User: The target is a hemerythrin domain-containing protein from Wohlfahrtiimonas.

Target sequence: MKRDPRLIEFSREHHSALKLGLLIKNSDDLPLLIKEIKKAKGMLLNHFAEEETDLLSIMNEMNSPNLVAQFESDHKQLRAYLHQSELALDDVKAFGALLTSHSRFEEKELFQAIQAYWAETETGNQ

Starting nanobody, numbered sequentially along the chain: QVQLVESGGGLVQAGDSLRLSCAASGRPISFYNVGWFRQALGKEREFVAVIGWRGNRTYYTDSVKGRFTISRDNAKNTVYLQMNSLKPEDTAVYYCARSLSTNIEVLLQEGGYTYWGQGTQVTVSS

Structure prediction before any mutation:
């Protein structure tokens, strides 16, 4: 399914998150990884906040409690990593893995469901 | 850091015109439906107008039809409310808000919106 224009900016942010996740997977250079996570922190926190505000509203219209549960759980855990003052390499690796799996969940499951919902409701209500 | 900032309010006389602006920062407004609401002293916030994210669908509350025009300029990341033939009963704080909902019945109610501006006062004296 083609990405809906209303989700394209979120998807671009996911591509940035996936690049960071890949760097984390492929490197053990902790000072480098901490630097790159710090550079991404502002974008990631804003991304989570905007998704929670706008997309939770849509998920509630869809009555999609399983999507909500995964979405909220992943955001909570990712925020917890981003707010840690010190991250060991194992913590960084866990963060990168979660960031990757969460970004894929949103692209492959959440956004697909939202687009299907919008397609149905726009046809019926517009 | 999404923000919606209303401007253009003021004290005017009955029959005058004002143009309100809703300037967005952060994520582009171009993919959001944008509504204007107003709240008179001692009353609940009420729907005034909404423009669809494509810009081709508009809805107005009955009391402003023919007098108010909602429009958008995506290049300036701004939505406008042109208010002509103002009446004392148009006196209120005017708010803009945005939504990703595709359900028009939801968009006619304040509960359908996820980010709100701080408001701009419009006072129409007789």
């Amino acid at each position: 399914m083609k990405r809906d224009p209303r989700l394209i900016e979120f998807s671009r942010e996911h591509h940035s998150a996936l690049k960071l996740g890949l760097l984390i997977k492929n490197s053990d250079d902790l000072p480098l990884l901490i630097k790159e996570i710090k550079k991404a922190k502002g974008m990631l926190l804003n991304h989570f906040a905007e998704e929670e505000t706008d997309l939770l509203s849509i998920m509630n219209e869809m009555n999609s409690p399983n999507l909500v549960a995964q979405f909220e759980s992943d955001h909570k855990q990712l925020r917890a990593y981003l707010h840690q003052s010190e991250l060991a390499l194992d913590d960084v690796k866990a963060f990168g893995a979660l960031l990757t799996s969460h970004s894929r969940f949103e692209e492959k499951e959440l956004f697909q469901a939202i687009q299907a919902y919008w397609a149905e409701t726009e046809t019926g209500n517009q | 850091q999404v923000q919606l900032v209303e401007s253009g309010g003021g004290l005017v006389q009955a029959g005058d015109s004002l143009r309100l602006s809703c300037a967005a920062s952060g994520r582009p407004i171009s993919f959001y439906n944008v509504g204007w609401f107003r709240q008179a002293l001692g009353k609940e916030r009420e729907f005034v107008a909404v423009i669809g994210w494509r810009g081709n669908r508009t809805y107005y509350t009955d009391s402003v039809k023919g007098r108010f025009t909602i429009s958008r300029d995506n290049a300036k990341n701004t939505v406008y409310l042109q208010m002509n033939s103002l009446k004392p009963e148009d006196t209120a704080v005017y708010y803009c808000a945005r939504s990703l909902s595709t359900n028009i019945e939801v968009l006619l109610q304040e509960g359908g919106y996820t980010y709100w501006g701080q408001g701009t006062q419009v006072t129409v004296s007789s």

Expert: All structures and changes in binding described here are computational predictions, with no measurement to confirm them.

User: What does F31N do, in the nanobody's CDR1?

Expert: Predicted binding is improved. F31 lies against the target's P5 and R6, while N31 keeps only R6. Losing a contact does not explain a gain, though a small polar side chain may suit this spot beside an arginine better than a ring. F31N enters the baseline.

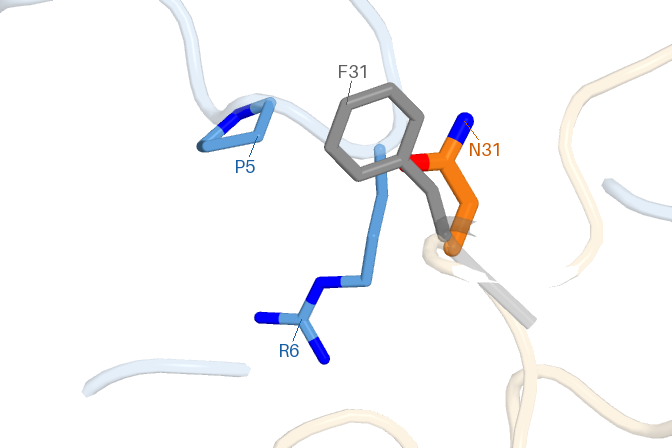
F31N beside target P5 and R6, with the old side chain gray, the new one orange and target residues blue. These views use one predicted model apiece and draw its polar contacts as dashes; the text follows the consensus of the predictions, so the two can differ.

User: What about Y115Q, in CDR3?

Expert: Predicted binding is essentially unchanged. Tyrosine and glutamine both just graze the target's T53, so the ring seems to contribute little. Elsewhere, the nanobody's V2 leaves target E50 and its T114 loses a hydrogen bond to target D54, at no evident cost. The baseline keeps Y115.

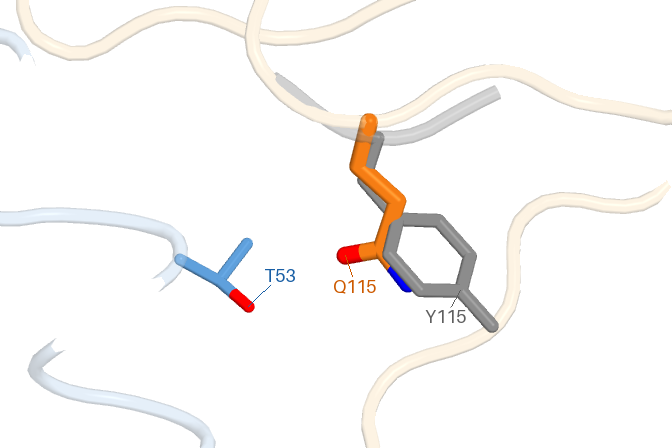
Y115Q shown with target T53.

User: The next trial combines Y32S+N103S+Y115F. How does it fare?

Expert: Computed binding goes down sharply, and the complex cannot be modelled reliably, so the new contacts are unknown. In the baseline, Y32 in CDR1 rests against the target's D54 and hydrogen-bonds to it, whereas N103 and Y115 in CDR3 only brush target N125 and T53. That makes Y32S the likeliest cause, although the trial does not isolate it. All three are dropped.

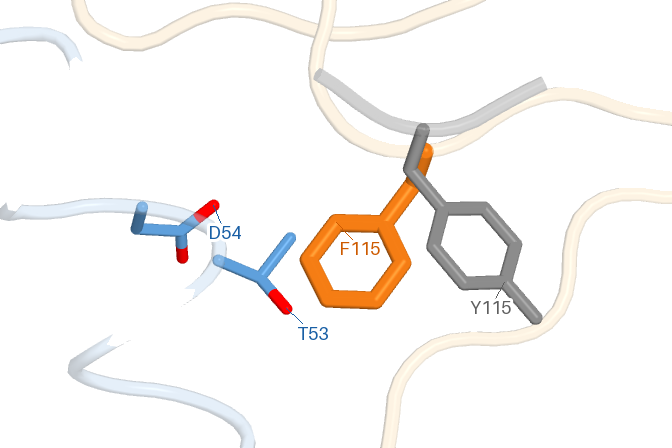
Y115F near target T53 and D54.

User: And W53N+S101V?

Expert: Predicted binding is reduced. W53 in CDR2 lies against the target's R6 and hydrogen-bonds to E122; the smaller N53 hardly reaches R6. In CDR3, valine still touches target E61 but lacks the hydroxyl with which S101 bonds to it.

Neighboring residues shift too. The nanobody's L100 and T102 lose their packing against target W118, and T102 exchanges its hydrogen bond to target T121 for bonds to E61, while the nanobody's R54 meets target E122. Either substitution could be responsible, and neither is kept.

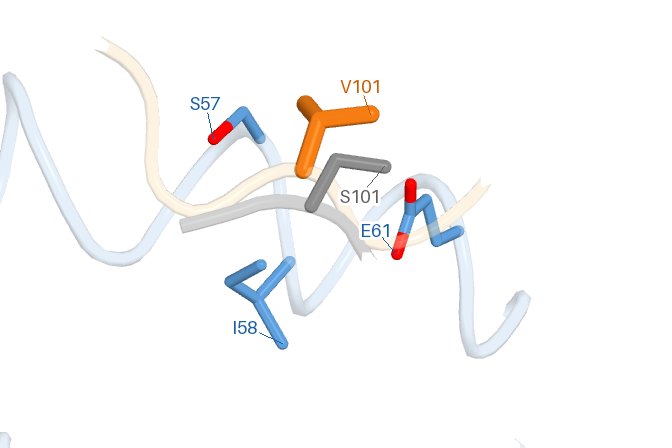
S101V with target S57, I58 and E61.

User: What happens with R57Y+T114I?

Expert: Computed binding goes down. R57 in CDR2 touches the target's Q126 and hydrogen-bonds to its backbone, while tyrosine makes no lasting contact. In CDR3, isoleucine preserves T114's contact with target T53 but cannot supply its hydrogen bond to D54. Both polar losses may matter, despite a new bond from the backbone of framework residue V2 to target E50. The baseline stands.

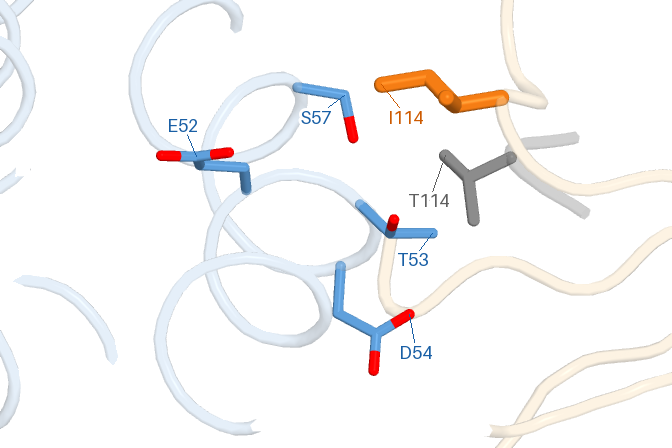
T114I alongside target E52, T53, D54 and S57.

User: Back in CDR1, what does N31Y do?

Expert: It reduces predicted binding. Tyrosine touches the target's R6 just as asparagine does, but the nanobody's V2 and P28 lose contact with target E50 and E9, while its V106 gains contact with target E61. Phenylalanine also trails asparagine here, which suggests that a bulky ring fits this position less well. N31 stays.

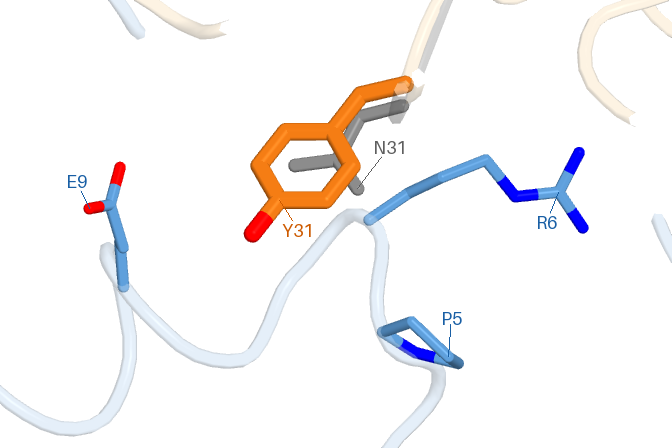
N31Y with target P5, R6 and E9.

User: How about V106L, in CDR3?

Expert: Computed binding goes up. Valine scarcely reaches the target's E61, whereas the longer leucine settles against it. Glutamate has a short hydrocarbon stretch below its charged tip, and covering that may account for the gain. V106L is carried forward.

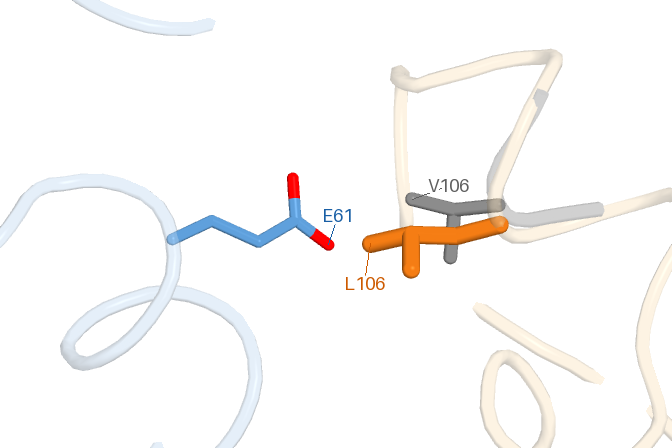
V106L next to target E61.

User: What comes of G52N+N56D+T102V?

Expert: Predicted binding is improved. Positions 52 and 56 in CDR2 make no persistent contact with the target before or after. In CDR3, T102 touches target W118 and E122, with a hydrogen bond to T121 and a backbone one to N125. V102 gives up those bonds in this model and nestles against target Y117, W118, T121 and E122.

Valine is shaped like threonine but is nonpolar, which plausibly suits this partly aromatic patch. The CDR2 substitutions could also help indirectly, so the credit cannot be divided. All three join the baseline.

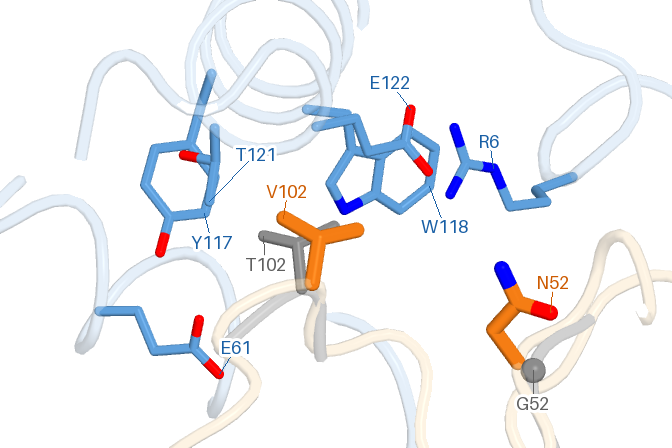
T102V and G52N, with target R6, E61, Y117, W118, T121 and E122.

User: What is the effect of S101W, in CDR3?

Expert: Predicted binding is greatly reduced. Serine hydrogen-bonds to the target's E61. Tryptophan instead bonds to S57 and lies against S57 and E61, and the nanobody's L106 loses its own contact with E61. The large ring probably disrupts an arrangement in which serine bonds to the glutamate and leaves room for leucine. The baseline retains S101.

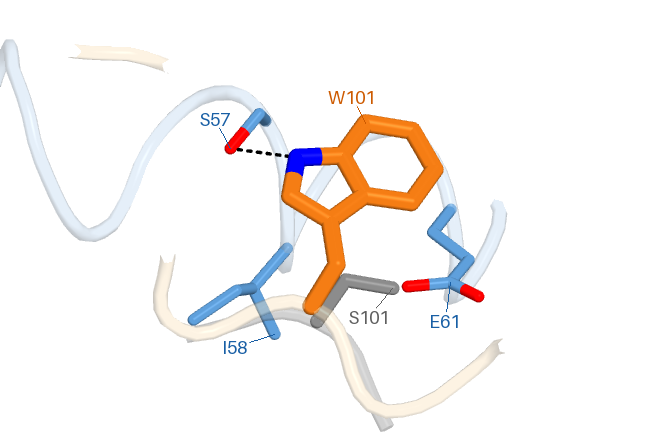
S101W among target S57, I58 and E61.

User: And R27L+N31E, both in CDR1?

Expert: Computed binding goes down steeply. R27 forms salt bridges with the target's E9, E13 and E50 and rests against F10 and E50; leucine holds on to none of them. E31 still touches target R6, with no salt bridge appearing. The nanobody's V2 and P28 also lose target E50 and E9, though its T114 gains a hydrogen bond to target D54.

Removing a positive charge from that acidic cluster is the likely main cost, but a contribution from N31E cannot be excluded. Neither is adopted.

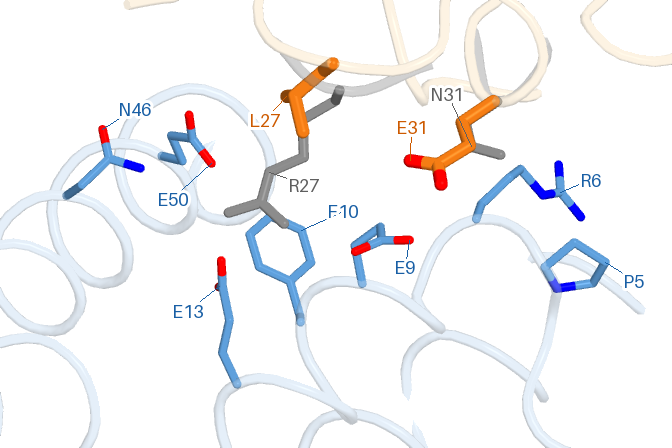
R27L+N31E with target P5, R6, E9, F10, E13, N46 and E50.

User: How does S99T+E105P turn out, in CDR3?

Expert: Predicted binding is improved. Neither position has a sustained contact with the target before or after, so contacts do not explain it. Proline and the branched threonine might steady the loop, or removing a glutamate might ease repulsion from an acidic target surface. Both substitutions go into the baseline.

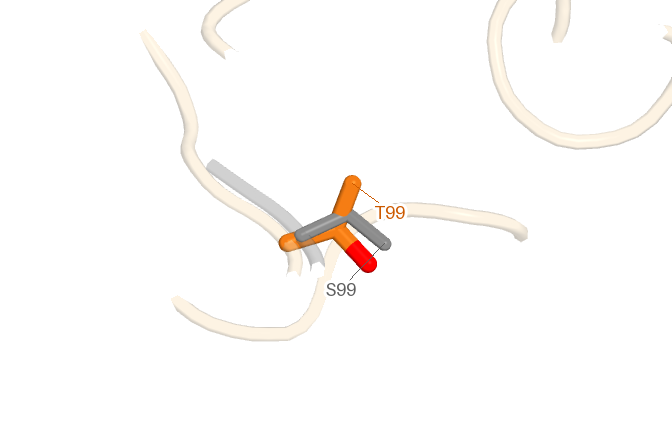
S99T, with no target residue close enough to be drawn.

User: What does Y32K do on its own?

Expert: Computed binding goes down. Lysine forms a salt bridge with the target's D54, replacing tyrosine's hydrogen bond and packing there. New hydrogen bonds also link the backbones of nanobody Q1 and V2 to target N46 and E50, and nanobody N31 to the backbone of target P5. Even so, the ring and hydroxyl together seem to serve better than a flexible opposite charge. Y32 remains.

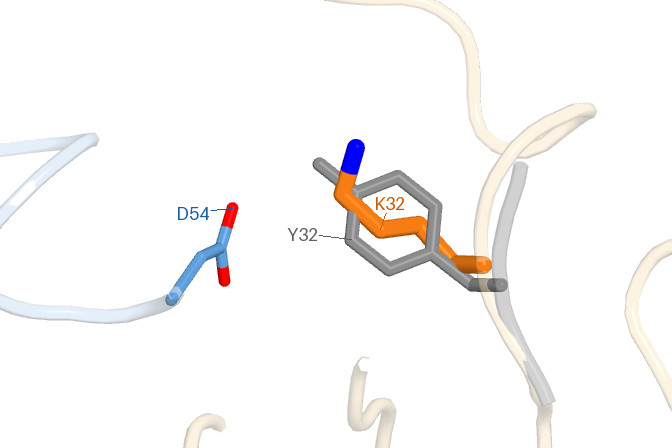
Y32K beside target D54.

User: What about N31F+P105D+T114N?

Expert: This trial reduces predicted binding. F31 regains the target's P5 alongside R6, restoring an arrangement that fares less well than N31 in the first trial. D105, like proline, has no stable target contact, but it returns a negative charge to CDR3. N114 still touches target T53, but hydrogen-bonds to S57 where threonine bonds to the T53 backbone. Any of these could contribute, and the baseline is left as it is.

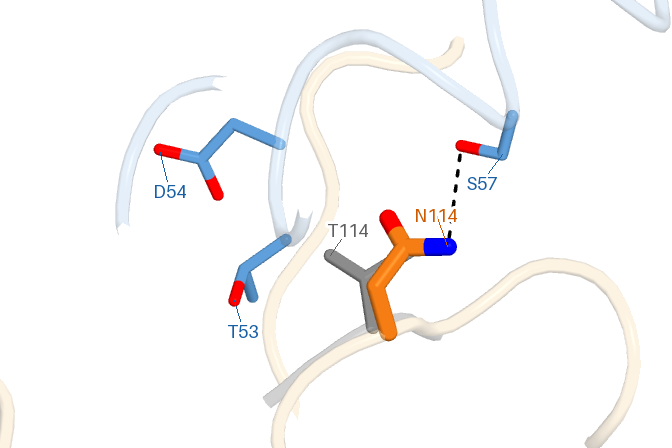
T114N with target T53, D54 and S57.

User: What happens with I104E, in CDR3?

Expert: Predicted binding is severely reduced, and no dependable placement on the target emerges. I104 lies against the target's N125, a modest contact for so large an effect. Isoleucine may also support the loop's shape, and glutamate may be repelled by acidic target residues such as E61, but both ideas are inferences. I104 is retained.

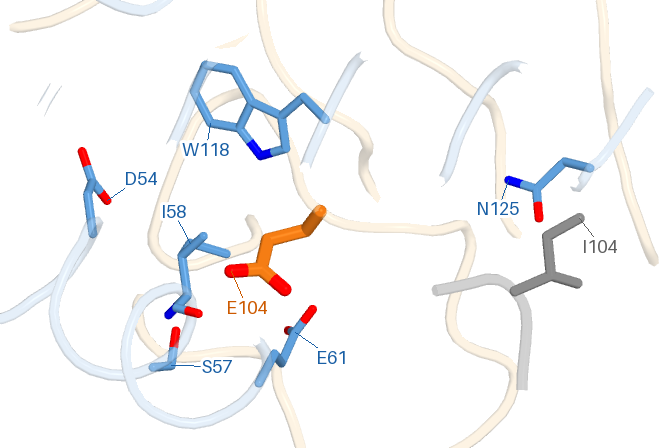
I104E laid onto the earlier design's pose, with target D54, S57, I58, E61, W118 and N125.

User: And R27H, in CDR1?

Expert: Computed binding goes down. Histidine touches the target's E9 and F10 and hydrogen-bonds to E50, but arginine's salt bridges to E9, E13 and E50 are gone. Histidine is shorter and mostly uncharged at neutral pH, so this single substitution supports a need for reach and positive charge here. R27 stays.

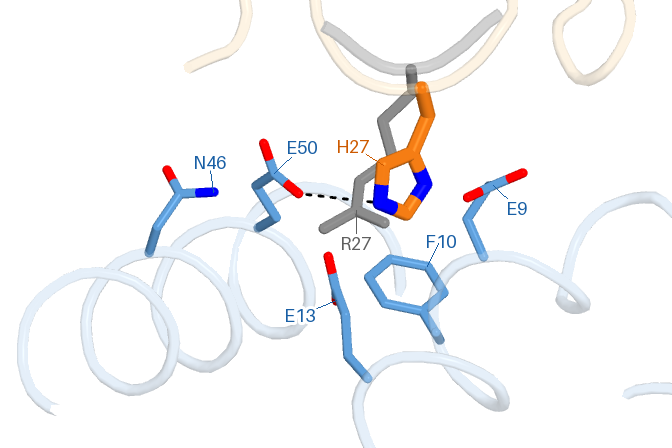
R27H with target E9, F10, E13, N46 and E50.

User: Which design is best overall?

Expert: It is the baseline carrying F31N+G52N+N56D+S99T+T102V+E105P+V106L. Its predicted binding is greatly improved over the start, and its interface is modelled with confidence.

Its sequence is: QVQLVESGGGLVQAGDSLRLSCAASGRPISNYNVGWFRQALGKEREFVAVINWRGDRTYYTDSVKGRFTISRDNAKNTVYLQMNSLKPEDTAVYYCARTLSVNIPLLLQEGGYTYWGQGTQVTVSS

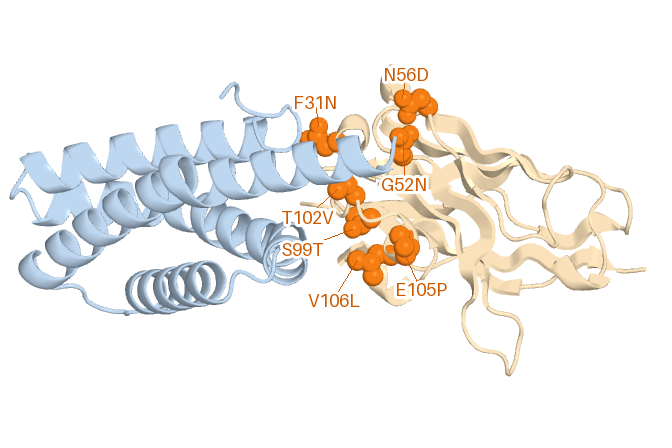
The whole final complex, with the target pale blue, the nanobody pale orange and side chains that differ from the start as orange spheres.

User: What does this target want from a binder?

Expert: The predictions favor specific partners for its acidic helical surface. On the nanobody, that means arginine at 27 for target E9, E13 and E50, tyrosine at 32 for target D54, and a small hydrogen-bonding serine at 101 for target E61. R98 also forms a salt bridge with target D54, though no trial varies it.

Nonpolar CDR3 side chains supply much of the modelled packing: L100 against target R6, D54, I58 and W118, V102 against W118, T121 and E122, I104 against N125, and L106 against E61. Near target R6, the predictions prefer a compact asparagine at 31. The nanobody's W53, T114, N52, D56, T99, P105 and V102 also belong to the favored design, but are tested only in combinations.

The predictions argue against a ring at 31, bulk at 101, glutamate at 104 and loss of the charge at 27. Nor does an added salt bridge guarantee a gain, since lysine at 32 makes one and still has lower predicted binding than tyrosine.